The target is 3-oxoadipate enol-lactonase 2 from Moraxella cuniculi, possibly just one domain of it: MLEQGLKNIANSAPSRWFGKDFIVHHGAVVARLVDILAHQNTNGYAACCQALAVADVRNKLGNINTPLLSIGGEFDLITPISDAQFIADNIPNAAIATIAASHISNLERPDGFNAIIERFLCTNYY

The starting nanobody, numbered sequentially rather than by an antibody scheme: QVQLVESGGGLVQPGGRLRLSCAASGFTSDHYTVQWYRQSPGTERELVAAIFVAYGFTDYGDSVKGRFTISRDNAKTTVYLEMNSLKPEDTATYYCSAVYYRGEYWGRGTQVTVSS

Predicted starting complex, target first:
């Protein structure tokens, strides 16, 4: 992967990560994430992409016996709710939660994300 | 060094129009938001309009929606505020600001006065 290719990926990524209103009003967060991605090691980024391309753990999900929470963004076009639901359906002690956000929901909806985590922890570990 | 310089303020009659400019220099990226704020004496500062420079995504305060338009030039070095159907309530000092991951930057302001 050429260094210019990673910069182009980084510059376009925010529209896939966040909703329009978040981008307009939180440009500093967006700019920081673009900067971080654009300056990653290109060979390392390509290696992670290759790992994702060949990874498949679907036949191993049933072996997860700890409580698990799958969180899906309602507007996430990268990993849609159906992906989060599939994870929850295939793990014995899993729950699903949804959040009104795109792909990076902890940054886009921090209070809602934290509330979901807190409920899960209180239910399953206290 | 990041600098923001506003221009285009002045005196205008009610119903008139003005175009404010915010010349931005010293940014190393176009991934930032430029905001127009306004403030009248004795009031809190009010967000008027915002634009994410890289994509041209915009938003507006309720009091100006439909009357004001924020835009930028093709080179993405100047942000404009087109103000139409101006009212006496629009009288204020207008400030250009930018929020970038390394800081928040402000211009010195430009006065807009809407009076008969």
């Amino acid at each position: 992967m050429l260094e210019q290719g990673l910069k182009n990926i980084a510059n376009s990524a925010p529209s896939r990560w966040f909703g329009k209103d978040f981008i307009v009003h939180h440009g500093a967060v967006v700019a920081r994430l673009v900067d971080i991605l654009a300056h990653q090691n290109t060979n390392g980024y390509a290696a992670c992409c290759q790992a994702l391309a060949v990874a498949d753990v679907r036949n191993k999900l049933g072996n997860i016996n700890t409580p698990l929470l799958s969180i899906g963004g309602e507007f996430d076009l990268i990993t849609p709710i159906s992906d989060a639901q599939f994870i929850a359906d295939n793990i014995p002690n899993a729950a699903i939660a949804t959040i009104a956000a795109s792909h990076i929901s902890n940054l886009e909806r921090p209070d809602g994300f934290n509330a979901i985590i807190e409920r899960f922890l209180c239910t399953n570990y206290y | 060094q990041v600098q923001l310089v506003e221009s285009g303020g002045g005196l205008v009659q009610p119903g008139g129009r003005l175009r404010l400019s915010c010349a931005a220099s010293g940014f190393t990226s176009d991934h930032y938001t430029v905001q127009w704020y306004r403030q009248s004496p004795g009031t809190e500062r009010e967000l008027v309009a915002a634009i994410f420079v890289a994509y041209g995504f915009t938003d507006y305060g309720d009091s100006v929606k439909g009357r004001f338009t924020i835009s930028r030039d093709n080179a993405k070095t100047t942000v404009y505020l087109e103000m139409n159907s101006l009212k006496p309530e629009d009288t204020a000092t207008y400030y250009c600001s930018a929020v970038y991951y390394r800081g928040e930057y402000w211009g010195r302001g430009t006065q807009v006065t809407v009076s008969s």

All structures and binding changes here are a model's predictions, not measurements.

## Design 1: F52L/Y55W

Predicted affinity for F52L/Y55W: severely compromised. In the starting CDR2, F52 lies against target I23, V24, G27 and V30, while Y55 contacts target P14 and I23 and hydrogen-bonds to the N11 backbone. The variant cannot be placed reliably. Leucine may underfill one site or tryptophan crowd the other, but the two effects can't be separated. The starting sequence remains the template, the design that further changes build on.

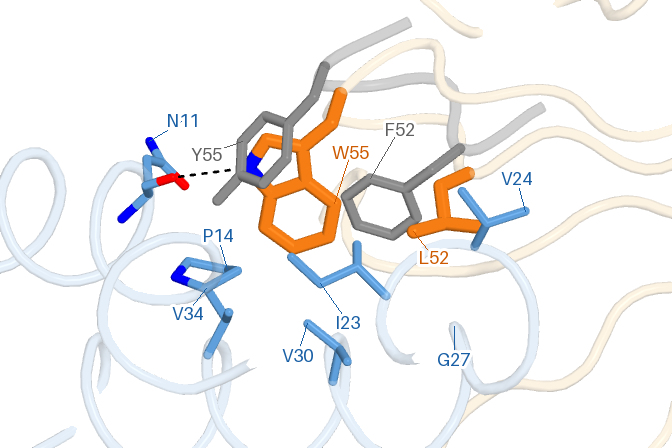
F52L/Y55W near target N11, P14, I23 and V24, with old side chains gray, new ones orange and target residues blue. Each close-up shows one of several predicted models, with close polar atoms joined by dashes; the discussion ignores those that don't recur across predictions.

## Design 2: H31L/T33V

H31L/T33V, compared with the template, is predicted to bind far worse. In CDR1, H31 touches target N11, A31 and V34 and hydrogen-bonds to the N11 backbone, and T33 bonds to the target V24 backbone. Neither replacement side chain can make a hydrogen bond, which may be why no convincing complex emerges.

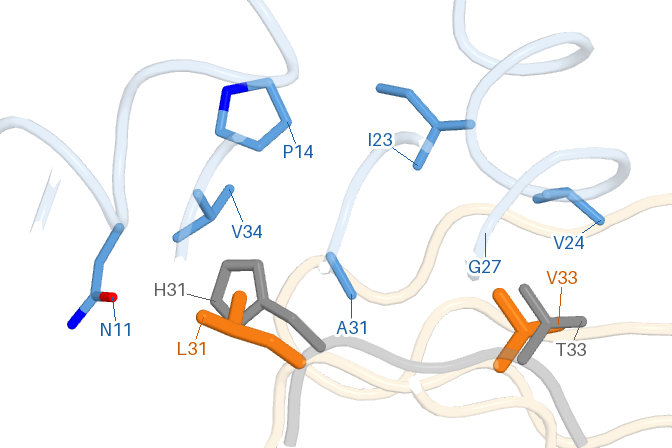
H31L/T33V beside target N11, V24, A31 and V34.

## Design 3: A50G/Y100D

Put simply, A50G/Y100D should make the binder stick less tightly, according to the model. A50 in CDR2 only grazes target V24, and Y100 in CDR3 only grazes target A28, yet the binding mode becomes uncertain. Such light contacts don't explain the loss.

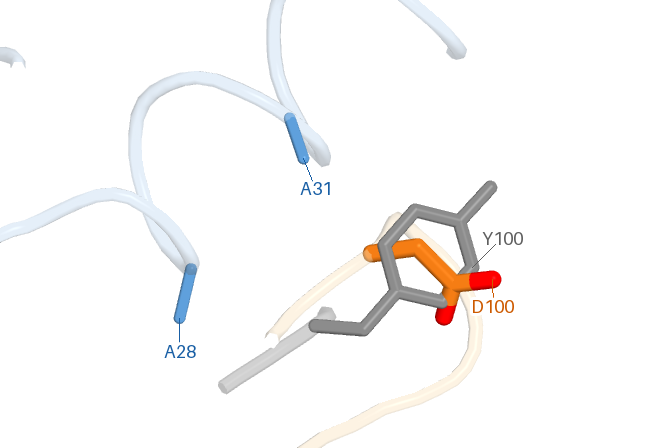
Y100D with target A28 and A31.

## Design 4: F57V/Y101L

For F57V/Y101L, the model expects binding to fall sharply. F57 in CDR2 rests on target K20 and I23, and Y101 in CDR3 covers target A31, R32 and D35. No dependable pose remains. Both changes swap a ring for a smaller aliphatic group, so at least one site probably needs the broader surface.

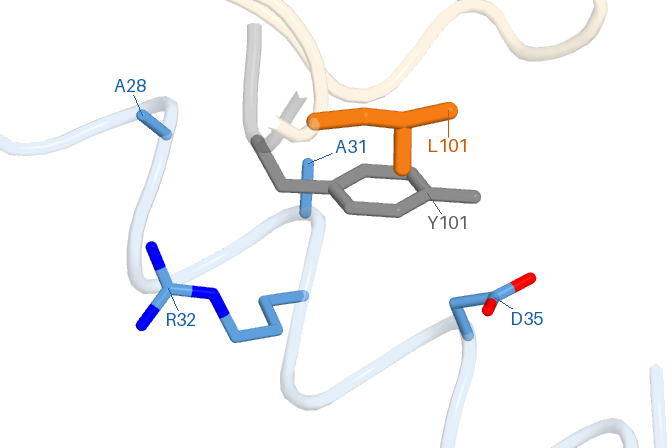
Y101L with target A28, A31, R32 and D35.

## Design 5: F57Y/Y101F

For predicted binding, F57Y/Y101F is beneficial. Y57 keeps target K20 and I23 and also reaches V24, while F101 covers the same target A31, R32 and D35 as the tyrosine did. Both rings survive, with a hydroxyl added to one and removed from the other. Either could account for the gain, and both go into the template.

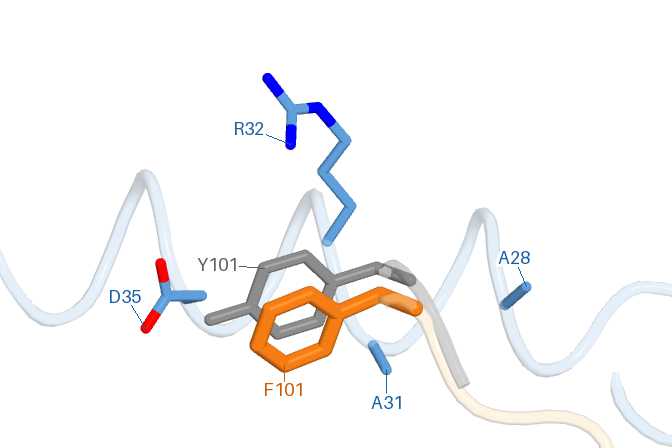
Y101F beside target A28, A31, R32 and D35.

## Design 6: F52H

Predicted affinity for F52H: compromised. Histidine holds on to target I23 and V24 but loses G27 and V30, although binder T33 now rests against target V24. The smaller, more polar ring seems to cover this nonpolar patch less well, so F52 stays.

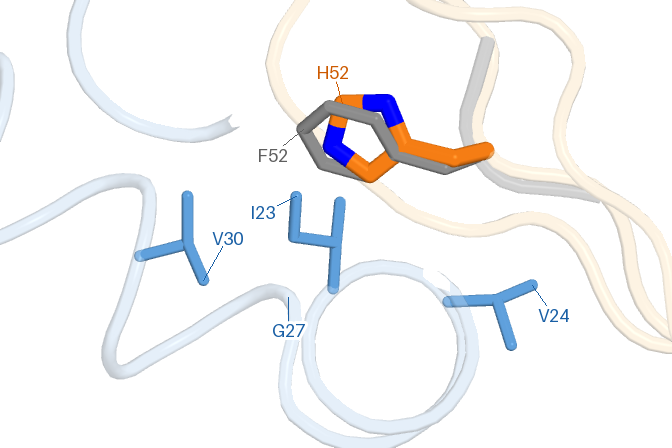
F52H with target I23, V24, G27 and V30.

## Design 7: F52Y

Set against the template, F52Y is predicted to bind better. Tyrosine touches the same target I23, V24, G27 and V30, so the contacts don't explain the gain. It does preserve the six-membered ring, which plausibly suits the flat surface left by a glycine such as target G27. Y52 joins the template.

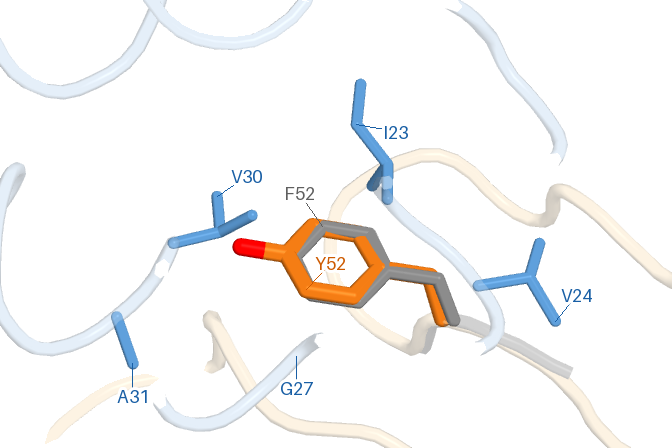
F52Y among target I23, V24, G27, V30 and A31.

## Design 8: Y55F

In short, Y55F is expected to stick about as well as before. Phenylalanine gives up the hydrogen bond to the target N11 backbone but still lies against target P14, S15 and I23. That suggests the ring matters more than the hydroxyl. With nothing gained, the template keeps Y55.

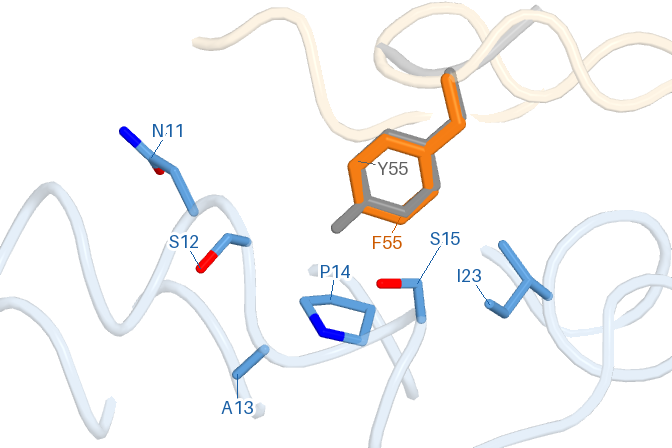
Y55F near target N11, P14, S15 and I23.

## Design 9: Y52R/V99P

With Y52R/V99P, the model expects binding to drop steeply. Y52 covers the target patch from I23 to V30, and V99 in CDR3 contacts target A28. The variant has no trustworthy pose. Arginine brings charge to a nonpolar surface and proline constrains the backbone, so either could be responsible.

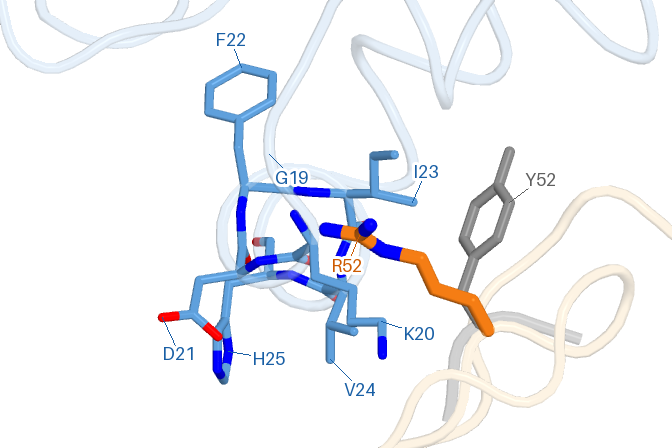
Y52R, with the variant laid onto the earlier design's pose, near target K20, D21, I23 and V24.

## Design 10: H31F

H31F is very harmful to predicted binding. Histidine sits against target N11, A31 and V34, and with phenylalanine the model can no longer settle on a complex. A ring alone seems insufficient here, perhaps because target N11 favors a polar partner.

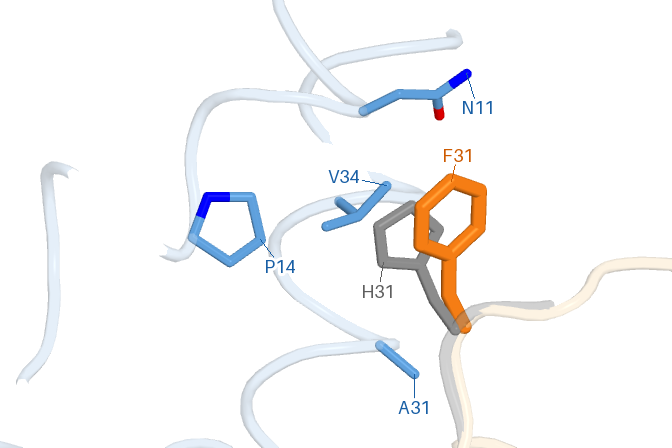
H31F with target N11, P14, A31 and V34.

## Design 11: H31F/F101Y

Predicted affinity for H31F/F101Y: badly compromised. This time there is a pose to inspect. F31 retains target N11 and V34 but loses A31, and Y101 retains target A31 and R32 but loses D35. H31F does great damage by itself, so it is the likely cause, and restoring the tyrosine doesn't rescue it.

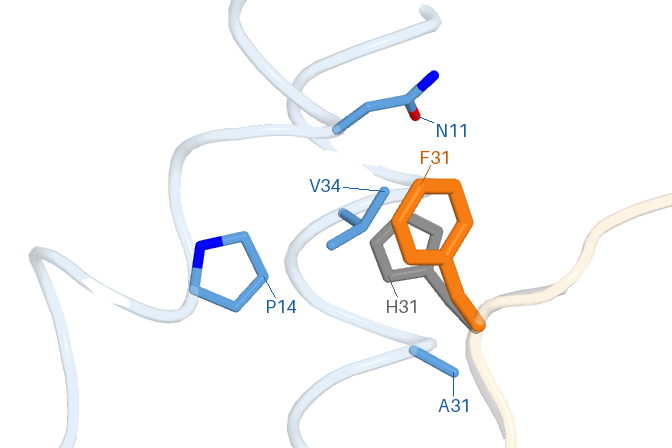
H31F in the double variant, beside target N11, P14, A31 and V34.

## Design 12: T33G/Y57L

Next to the template, T33G/Y57L is predicted to bind worse. G33 makes no lasting contact, so the hydrogen bond to the target V24 backbone goes. L57 still meets target K20 and I23, while binder Y55 slips away from target S15. The missing bond is a reasonable suspect, though the smaller side chain at 57 may contribute.

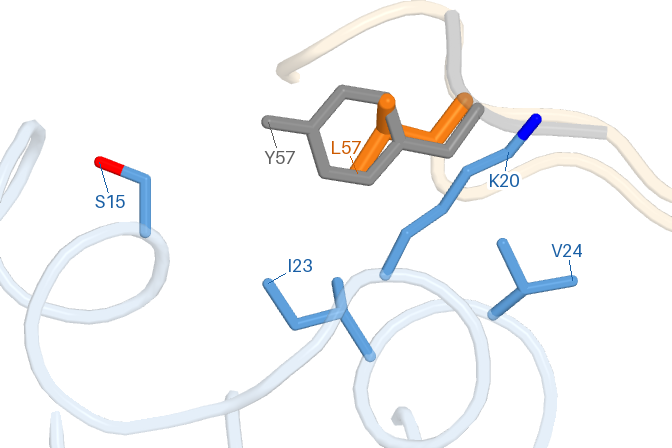
Y57L with target S15, K20, I23 and V24.

## Design 13: Y52R

Put simply, Y52R makes the modelled binder stick far less tightly. The ring over target I23, V24, G27 and V30 is gone, and no reliable pose takes its place. Arginine thus causes a large loss even without V99P. Along with the histidine result, this points to a site that wants a broad, mostly nonpolar ring.

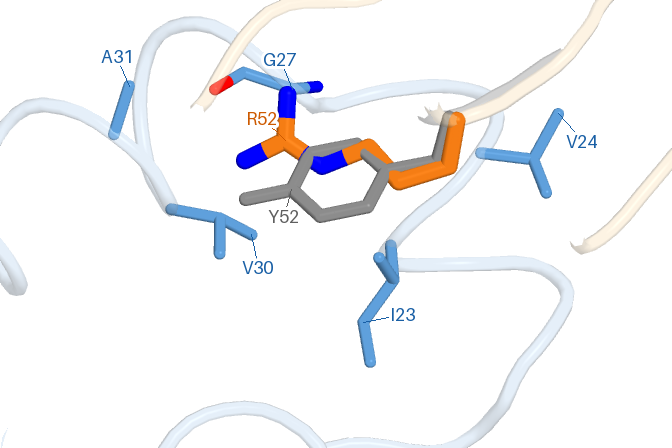
Y52R, with the variant laid onto the earlier design's pose, beside target I23, V24, G27 and V30.

## Design 14: Y55R

For Y55R, the model expects binding to fall a long way. Y55 lies on target P14, S15 and I23 and bonds to the N11 backbone, whereas the arginine variant can't be placed with confidence. Arginine can donate hydrogen bonds, but phenylalanine did fine without one. What counts is probably an uncharged ring against the proline and isoleucine.

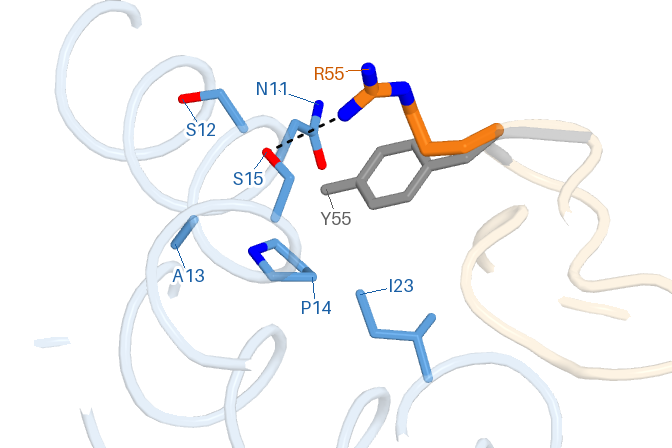
Y55R near target N11, P14, S15 and I23.

## Design 15: H31V

For binding to the target, H31V is predicted to be very damaging. The model finds no clear pose once histidine leaves target N11, A31 and V34. Valine is short and nonpolar, so it may neither span those residues nor satisfy the asparagine.

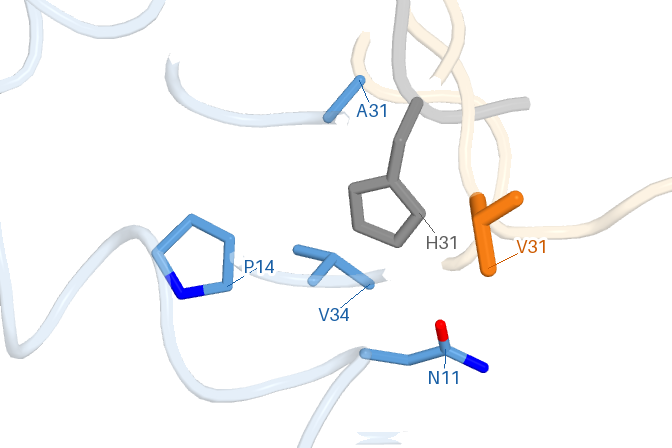
H31V with target N11, P14, A31 and V34.

## Design 16: H31T/Y57E

Predicted affinity for H31T/Y57E: severely compromised. The template's contacts, H31 with target N11, A31 and V34 and Y57 with target K20 and I23, give way to an uncertain pose. Threonine is polar but may be too short. Glutamate might pair with target K20, but it also puts charge beside I23. Neither change can be singled out.

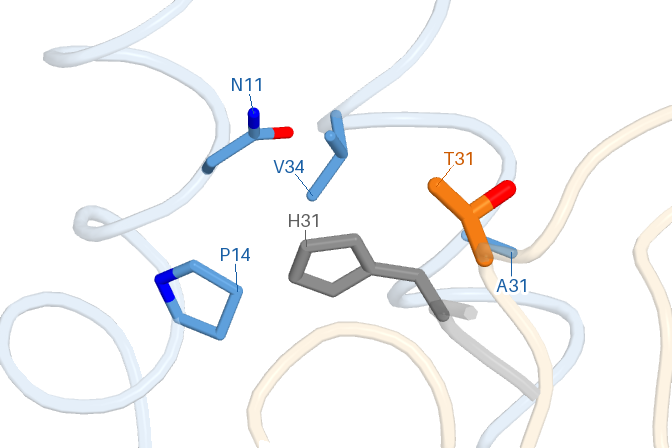
H31T beside target N11, P14, A31 and V34.

## Design 17: V99W/F101Y

Compared with the template, V99W/F101Y is expected to bind worse. V99 sits against target A28, but the bulkier W99 only brushes G27 and A28. Y101 keeps target A31, R32 and D35 and adds a hydrogen bond to D35, while binder Y55 loses target I23. The tryptophan may shift the binder, though that isn't isolated. An extra hydrogen bond doesn't guarantee a better prediction.

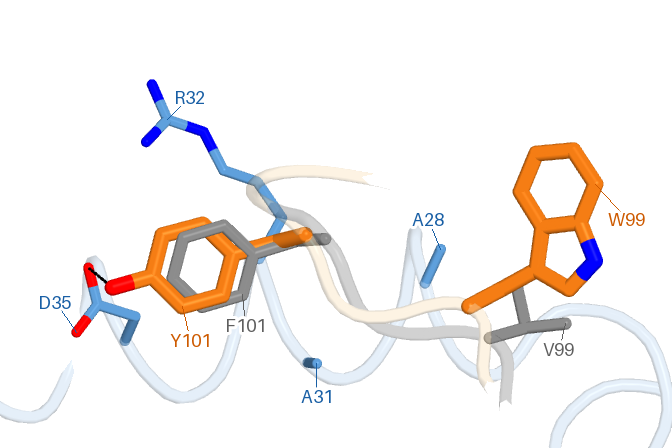
V99W/F101Y with target A28, A31, R32 and D35.

## Design 18: Y100T

In short, Y100T is predicted to make the binder stick more tightly. Y100 only skims target A28 and A31, and T100 skims just A28, but neighboring binder F101 now settles against target A28. The benefit may be indirect, with the smaller residue letting CDR3 seat that ring better. T100 is kept.

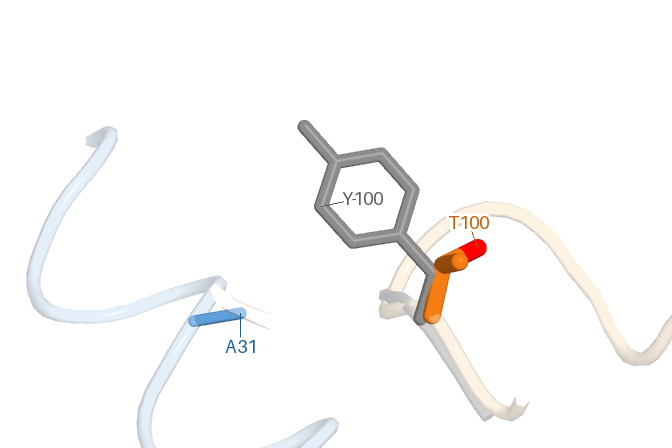
Y100T near target A31.

## What this target wants

The best design carries F52Y/F57Y/Y100T/Y101F: QVQLVESGGGLVQPGGRLRLSCAASGFTSDHYTVQWYRQSPGTERELVAAIYVAYGYTDYGDSVKGRFTISRDNAKTTVYLEMNSLKPEDTATYYCSAVTFRGEYWGRGTQVTVSS

It is predicted to bind far better than the start, with moderate confidence in the modelled interface.

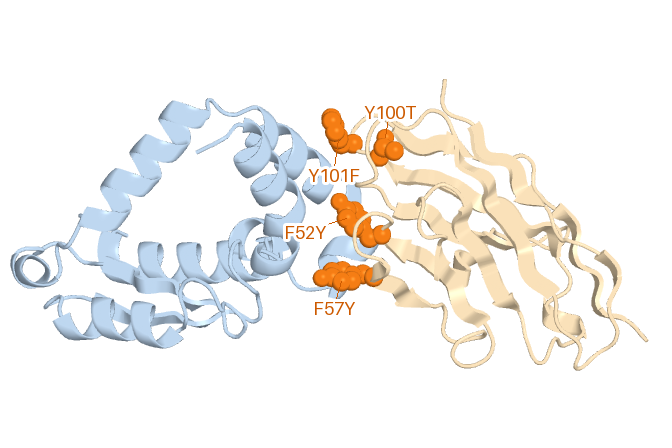
The final complex, with the target pale blue, the binder pale orange and side chains that differ from the start as orange spheres.

The predictions favor aromatic rings laid over this helical surface. Binder position 52 does best with tyrosine, over target I23, V24 and G27. Position 55 takes tyrosine or phenylalanine against target P14, S15 and I23. Y57 on target K20 and I23 and F101 on target A28, A31, R32 and D35 are favored as a pair, since their gain was never separated.

In CDR1, the predictions favor keeping H31, which hydrogen-bonds to target N11 and touches A31 and V34 in the final model. Every design replacing it fares far worse. T33 and its bond to the target V24 backbone also look worth keeping, although T33 was only changed alongside other residues. Binder D59 bonds to target H25 but sits near the like-charged D21, and no design tests it.

At the edge of the interface, threonine is favored over tyrosine at binder position 100, and V99 is best left alone on this evidence. The clearest things to avoid are arginine at 52 or 55, histidine at 52, and phenylalanine or valine at 31. Trading the interface rings for aliphatic side chains also looks unfavorable, though it was tried only in combinations.